Shaping a minibinder against a PIN domain protein

The target is a PIN domain-containing protein from Actinomycetota. Its sequence, which may cover just one domain, is: MYVFDPSALIALFRGNEKAFDLMREADAGQLQLIFPAVAVAEANSFIQASESAWEPVLMGRIECTPLTAHVAITVGPWPGDLAVRHVVYESRAVRCDIATLEPDRYRPWSVPLLLL

The starting design is a helical minibinder of 74 residues: PDEWRIRVLSAAFRLVLIRIFRAIRSNGSGGEDFIKEVEDLVRAMERAIENDEPDEIEEALDRLIRIYKSIRRR

In silico complex, binder last:
């Protein structure tokens, strides 16, 4: 199981082979992927992809997790960018690695990483 | 954002195409009826990329997604 951060989502749209391999493994039922909604939002602020382009990604064997009121209250006092906080929250909640190309964003956090 | 549009649509198209061929290989049925249409869409996608026509790429993607959803329902 892996949580994708904004950089991993962007890398998927750039054709990153490791990110594609993870999508294929999830489709085969061998692992689950988690896309925190704020990470999706940050990724799309950069790539500005249409819903048609996102649909193949979101229809995969993935769980897009919302920023619920409870989660928002929990991460609200935390430092750092909101997308990072949402990613860290979900990583800790399910105890899984964060797939990322930006490991330095997680240096203040004791969270396990998968470098893409 | 125009610099990203063709790359994003191409990545999305690739995901759907991989899933279609996996579904065909796994079952040996359900997807075979669409092989000609899929091949035609791949050629249309390649032409649209060559001609820098991102609207045509998106249309091809939308049609490919519909084919995959039909295969999934079976």
């Amino acid at each position: 199981m892996y949580v994708f951060d904004p950089s991993a989502l962007i890398a998927l749209f750039r054709g990153n082979e490791k990110a594609f391999d993870l999508m294929r493994e999830a489709d085969a039922g061998q692992l689950q992927l988690i896309f925190p909604a704020v990470a999706v939002a940050e990724a799309n602020s950069f790539i500005q992809a249409s819903e048609s382009a996102w649909e193949p990604v979101l229809m995969g064997r993935i769980e897009c997790t919302p920023l619920t009121a409870h989660v928002a209250i929990t991460v609200g006092p935390w430092p750092g960018d909101l997308a990072v906080r949402h990613v860290v929250y979900e990583s800790r909640a399910v105890r899984c690695d964060i797939a990322t190309l930006e490991p330095d964003r997680y240096r203040p956090w004791s969270v396990p990483l998968l470098l893409l | 954002p125009d610099e990203w549009r063709i790359r994003v649509l191409s990545a999305a198209f690739r995901l759907v195409l991989i899933r279609i061929f996996r579904a065909i290989r796994s079952n040996g049925s359900g997807g075979e009826d669409f092989i000609k249409e899929v091949e035609d869409l791949v050629r249309a996608m390649e032409r649209a990329i060559e001609n820098d026509e991102p609207d045509e790429i998106e249309e091809a993607l939308d049609r490919l997604i519909r084919i995959y959803k039909s295969i999934r329902r079976r």

The site on the target is largely helical, with a hydrophobic patch that includes F13, F20, P56 and V57 and polar or charged residues such as R24, D27, S52 and E55. The binder meets it with its first and third helices. Every structure and binding outcome here is computed, not measured. Each step makes substitutions in the template, the best design so far.

Q: Binder S26, in the first helix, has no steady contact with the target. What does S26E do?

A: Predicted affinity is about level, and the template stays. The glutamate finds no lasting partner either.

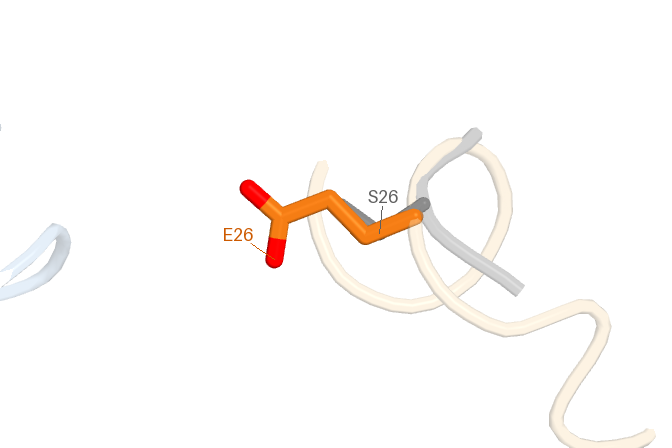
S26E, with the old side chain gray and the new one orange; target residues, blue in these close-ups, are too distant to appear. Dashes in these pictures mark polar contacts in a single prediction; the text follows the consensus of the predictions, so the two can differ.

Q: In the third helix, binder R72 only grazes target M59. Does R72K matter?

A: It is expected neither to help nor to hurt, and is not kept. Lysine retains the charge and loses only a marginal contact.

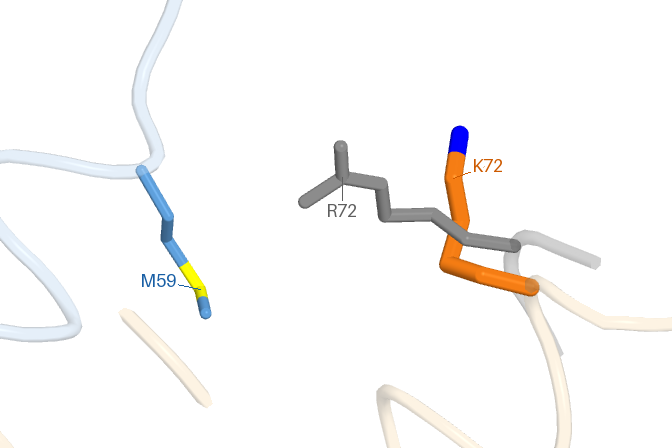
R72K beside target M59.

Q: Binder A11 rests against target F13 and F20. What happens with the longer side chain of A11M?

A: Predicted binding hardly moves, so alanine stays. Methionine adds target L12 to those contacts, but binder I18 loses target R24, and the changes may cancel.

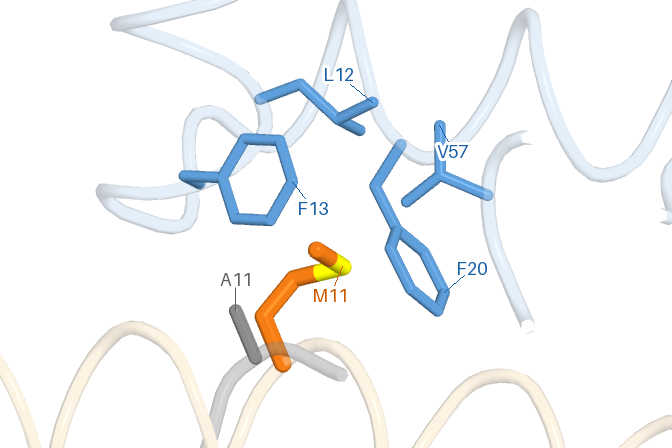
A11M with target L12, F13, F20 and V57.

Q: Binder R14 lies against target F20 and forms a salt bridge with target E17, close to the like charge of target R24. Binder K69 pairs with target E55 and touches target M59. How do R14K and K69E fare together?

A: The pair is predicted to impair binding severely and is dropped. No reliable complex emerges. Placing a negative charge beside target E55 is a plausible cause, though this step cannot separate the substitutions.

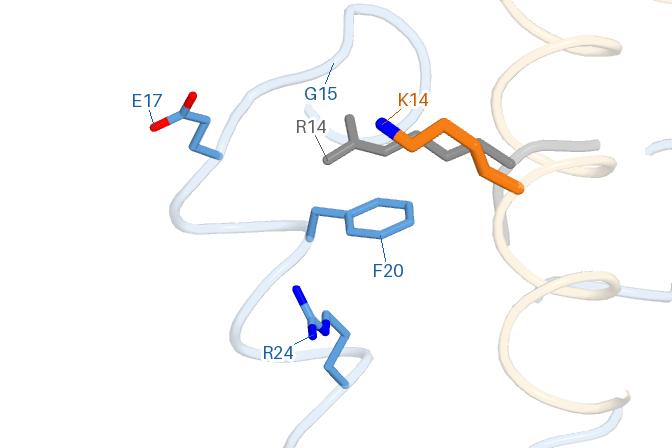
R14K with target G15, E17, F20 and R24.

Q: What if A11G removes the binder's methyl group from against target F13 and F20?

A: Predicted affinity decreases sharply, leaving no trustworthy binding arrangement, and the template stands. Glycine probably costs both hydrophobic contact and helix stability.

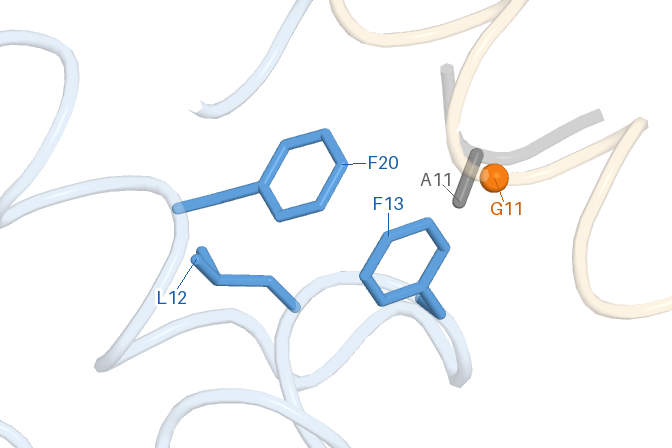
A11G with target L12, F13 and F20.

Q: Binder I18 leans on target F20 and R24. What comes of I18M?

A: This is a better predicted binder and becomes the template. Methionine touches the same residues, so the contacts alone do not explain the gain. Its flexible, unbranched chain may fit them more comfortably.

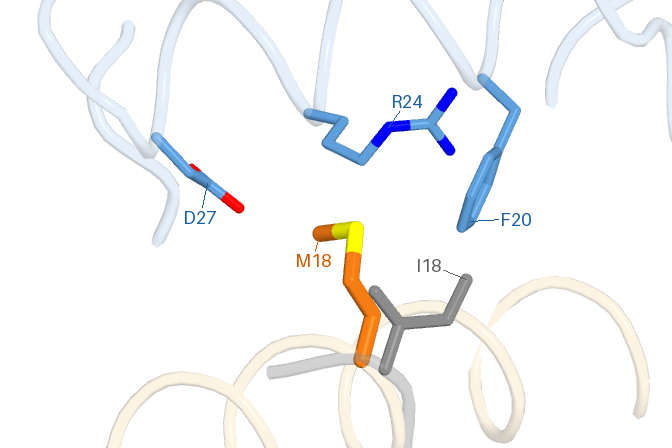
I18M with target F20, R24 and D27.

Q: Binder V16 sits against target P56. What does trimming it with V16A do?

A: The substitution is predicted to improve binding and is carried forward. Alanine still touches target P56. Binder M18 now reaches target M23 and D27, and binder R19 hydrogen-bonds to the backbone of target M59, although binder L15 and K69 give up some packing. A smaller side chain that favors helices may let the first helix settle better.

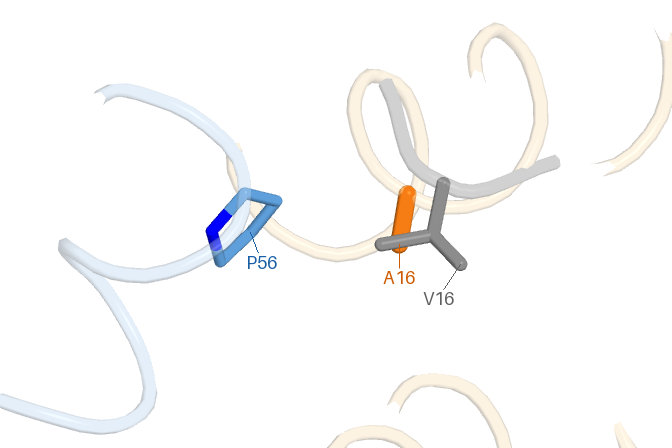
V16A against target P56.

Q: In this template, binder A11 touches target F13. How does A11P fare?

A: It is expected to hurt badly and is discarded. The binder no longer has a dependable modelled placement. Proline lacks the backbone NH that a helix needs and probably distorts this stretch.

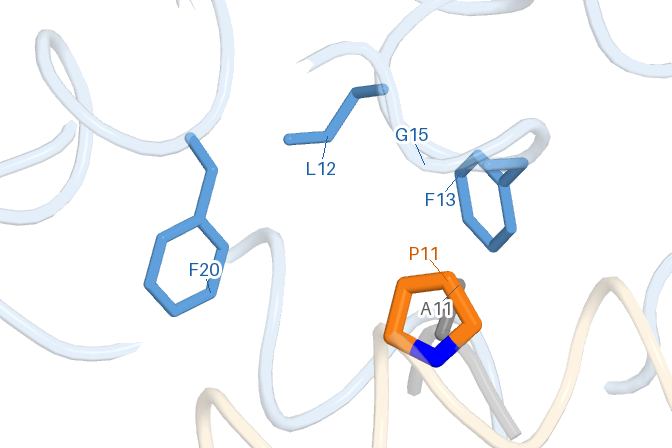
A11P with target L12, F13, G15 and F20.

Q: Binder S26 still has no steady partner. What does S26E do in the current template?

A: Again, predicted affinity is essentially unchanged, and serine remains. The glutamate makes no stable contact with the target.

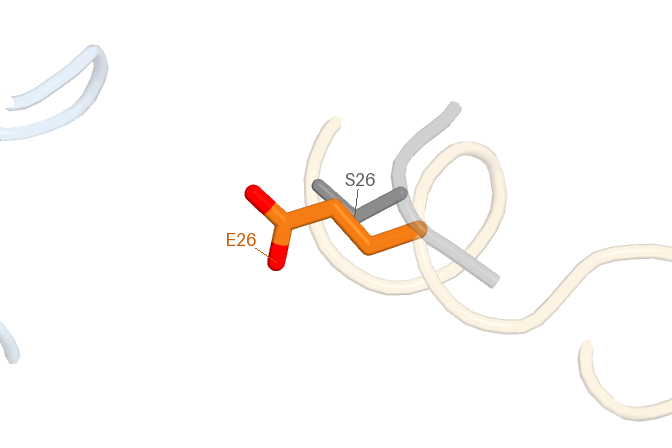
S26E, with no target residue near enough to draw.

Q: Binder R7 brushes target F13 and R14, binder A11 touches target F13, and binder M18 lies against target M23, R24 and D27. What follows from R7N, A11G and M18F together?

A: The result is a far poorer predicted binder and is set aside. Binder N7 and G11 only skim target F13, while binder F18 meets target F20, R24 and D27. The salt bridge from binder R22 to target D27 disappears, as does binder R19's bond to the backbone of target M59. Glycine is the leading suspect, given its earlier effect alone, but the others may contribute.

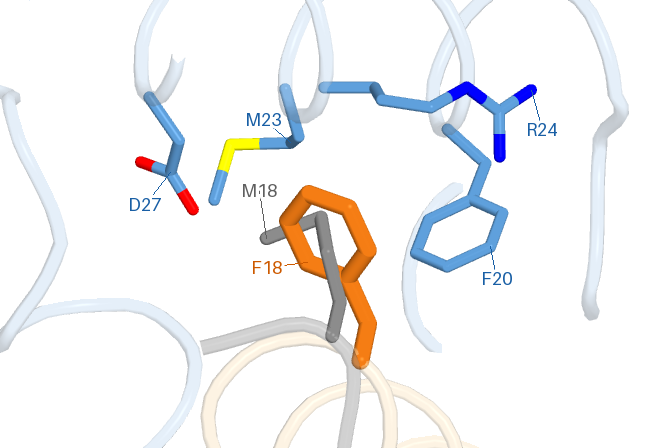
M18F with target F20, M23, R24 and D27.

Q: Binder L15 nestles against target F20, M23 and V57, and binder K69 forms a salt bridge with target E55. What do L15I and K69Y bring?

A: Predicted affinity increases, and both enter the template. Isoleucine keeps target F20 and V57 and trades target M23 for L12 and P56. Tyrosine hydrogen-bonds to target E55 and packs against it and target M59. Either a better hydrophobic fit or the ring's broad surface could be responsible.

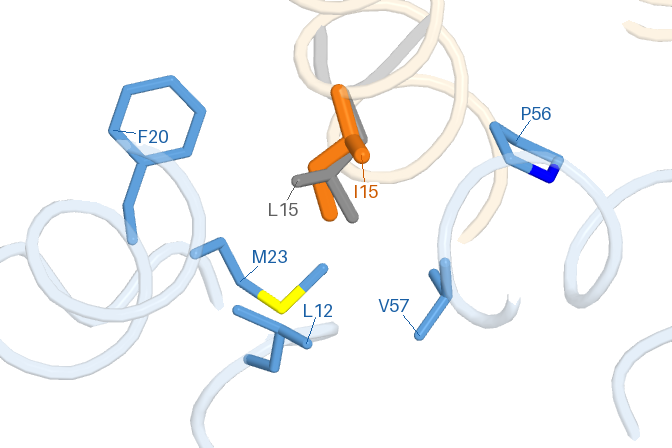
L15I with target L12, F20, M23, P56 and V57.

Q: Binder A16 touches target P56. What does an aromatic ring do there, in A16Y?

A: It is predicted to diminish binding greatly, so alanine stays. Tyrosine still meets target P56, but binder V8 loses target I47, binder A12 loses target A53, and binder W4 loses its bond to the backbone of target I47. The bulk probably shifts the helix, which agrees with alanine outdoing valine here.

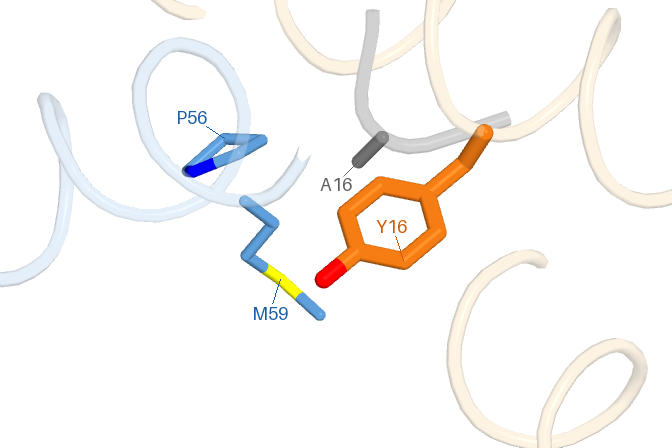
A16Y with target P56 and M59.

Q: Binder L9 grazes target A53, binder E58 hydrogen-bonds to target S50, and binder Y68 rests on target M59. How do L9I, E58L and Y68M fare together?

A: They are expected to hurt, and none is kept. Binder M68 touches target P56 and M59, but binder I9 and L58 have no steady contacts. Losing the hydrogen bond to target S50 may matter, though no substitution is isolated.

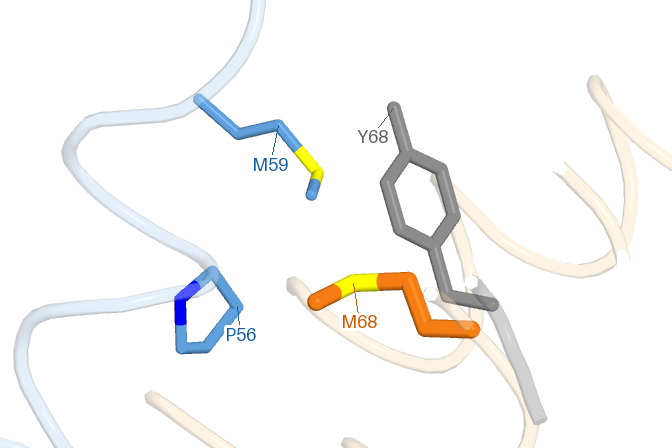
Y68M with target P56 and M59.

Q: Binder R14 pairs with target E17 and touches target F20. Binder R19 pairs with target D27 and hydrogen-bonds to the backbone of target P56, V57 and M59, while binder S26 has no steady partner. What happens with R14K, R19K and S26E?

A: The combination is predicted to boost binding and becomes the template. Binder K14 keeps target F20 but loses the salt bridge. Binder K19 retains the backbone bonds and packs against target M23, D27 and M59, also without its salt bridge. Binder E26 now pairs with target R61.

Since S26E alone changed little in earlier templates, it may depend on its new neighbors, but credit cannot be assigned. The presence of R14K here also points toward K69E as the cause of that earlier pair's loss.

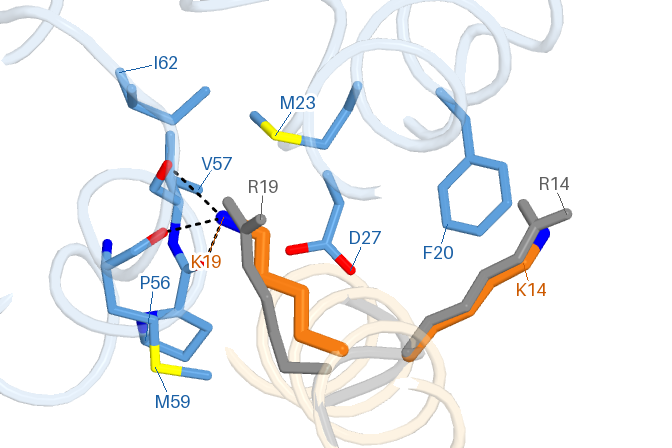
R19K and R14K with target F20, M23, D27, P56, V57, M59 and I62.

Q: Binder D62 hydrogen-bonds to target S52. Does lengthening it with D62E matter?

A: Predicted binding is much the same, and aspartate stays. Glutamate keeps the bond and adds some packing on that serine, so either acid seems to serve.

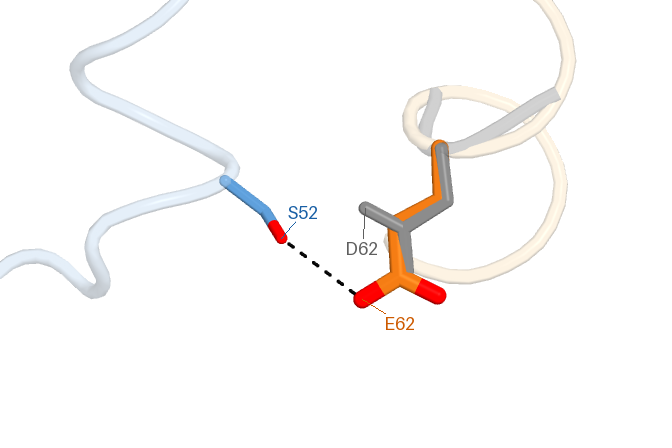
D62E beside target S52.

Q: Binder A12 sits against target A53. What does the hydroxyl of A12S do?

A: No clear change in affinity is predicted, and the template holds. Serine keeps the contact and hydrogen-bonds to the backbone of target A53, a gain perhaps offset by the cost of shedding water.

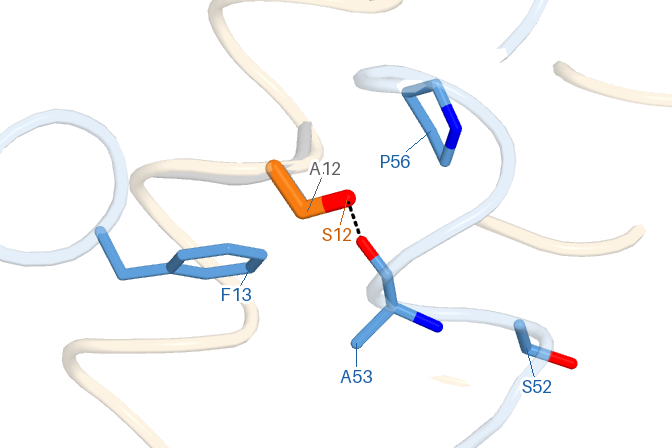
A12S with target F13, S52, A53 and P56.

The best design carries R14K, L15I, V16A, I18M, R19K, S26E and K69Y. It is a far better predicted binder than the start, with a confidently modelled interface. Its sequence is: PDEWRIRVLSAAFKIALMKIFRAIRENGSGGEDFIKEVEDLVRAMERAIENDEPDEIEEALDRLIRIYYSIRRR

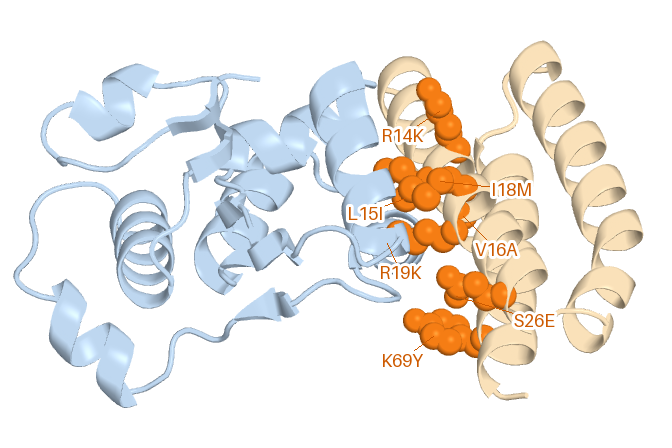
The final complex, with the target pale blue, the binder pale orange and side chains that differ from the start as orange spheres.

For this target, the predictions favor an intact first helix laid along the hydrophobic patch. Binder W4 and V8 cover target I47, and alanine or methionine suits binder position 11, against target F13. Binder I15 sits among target L12, F20, P56 and V57, with a small alanine at binder position 16 and a flexible methionine at 18.

Around that core, the favored design uses binder K19 to bond with the target backbone, binder R22 to pair with target D27, and binder E26 to pair with target R61. In the third helix, binder E58, an acid at 62 and Y69 hydrogen-bond to target S50, S52 and E55, respectively. Several of these choices were tested only in groups, and others were never varied.

The predictions argue most clearly against glycine or proline at binder position 11 and a bulky ring at 16. More tentatively, they disfavor a negative charge facing target E55 and the loss of a polar partner for target S50.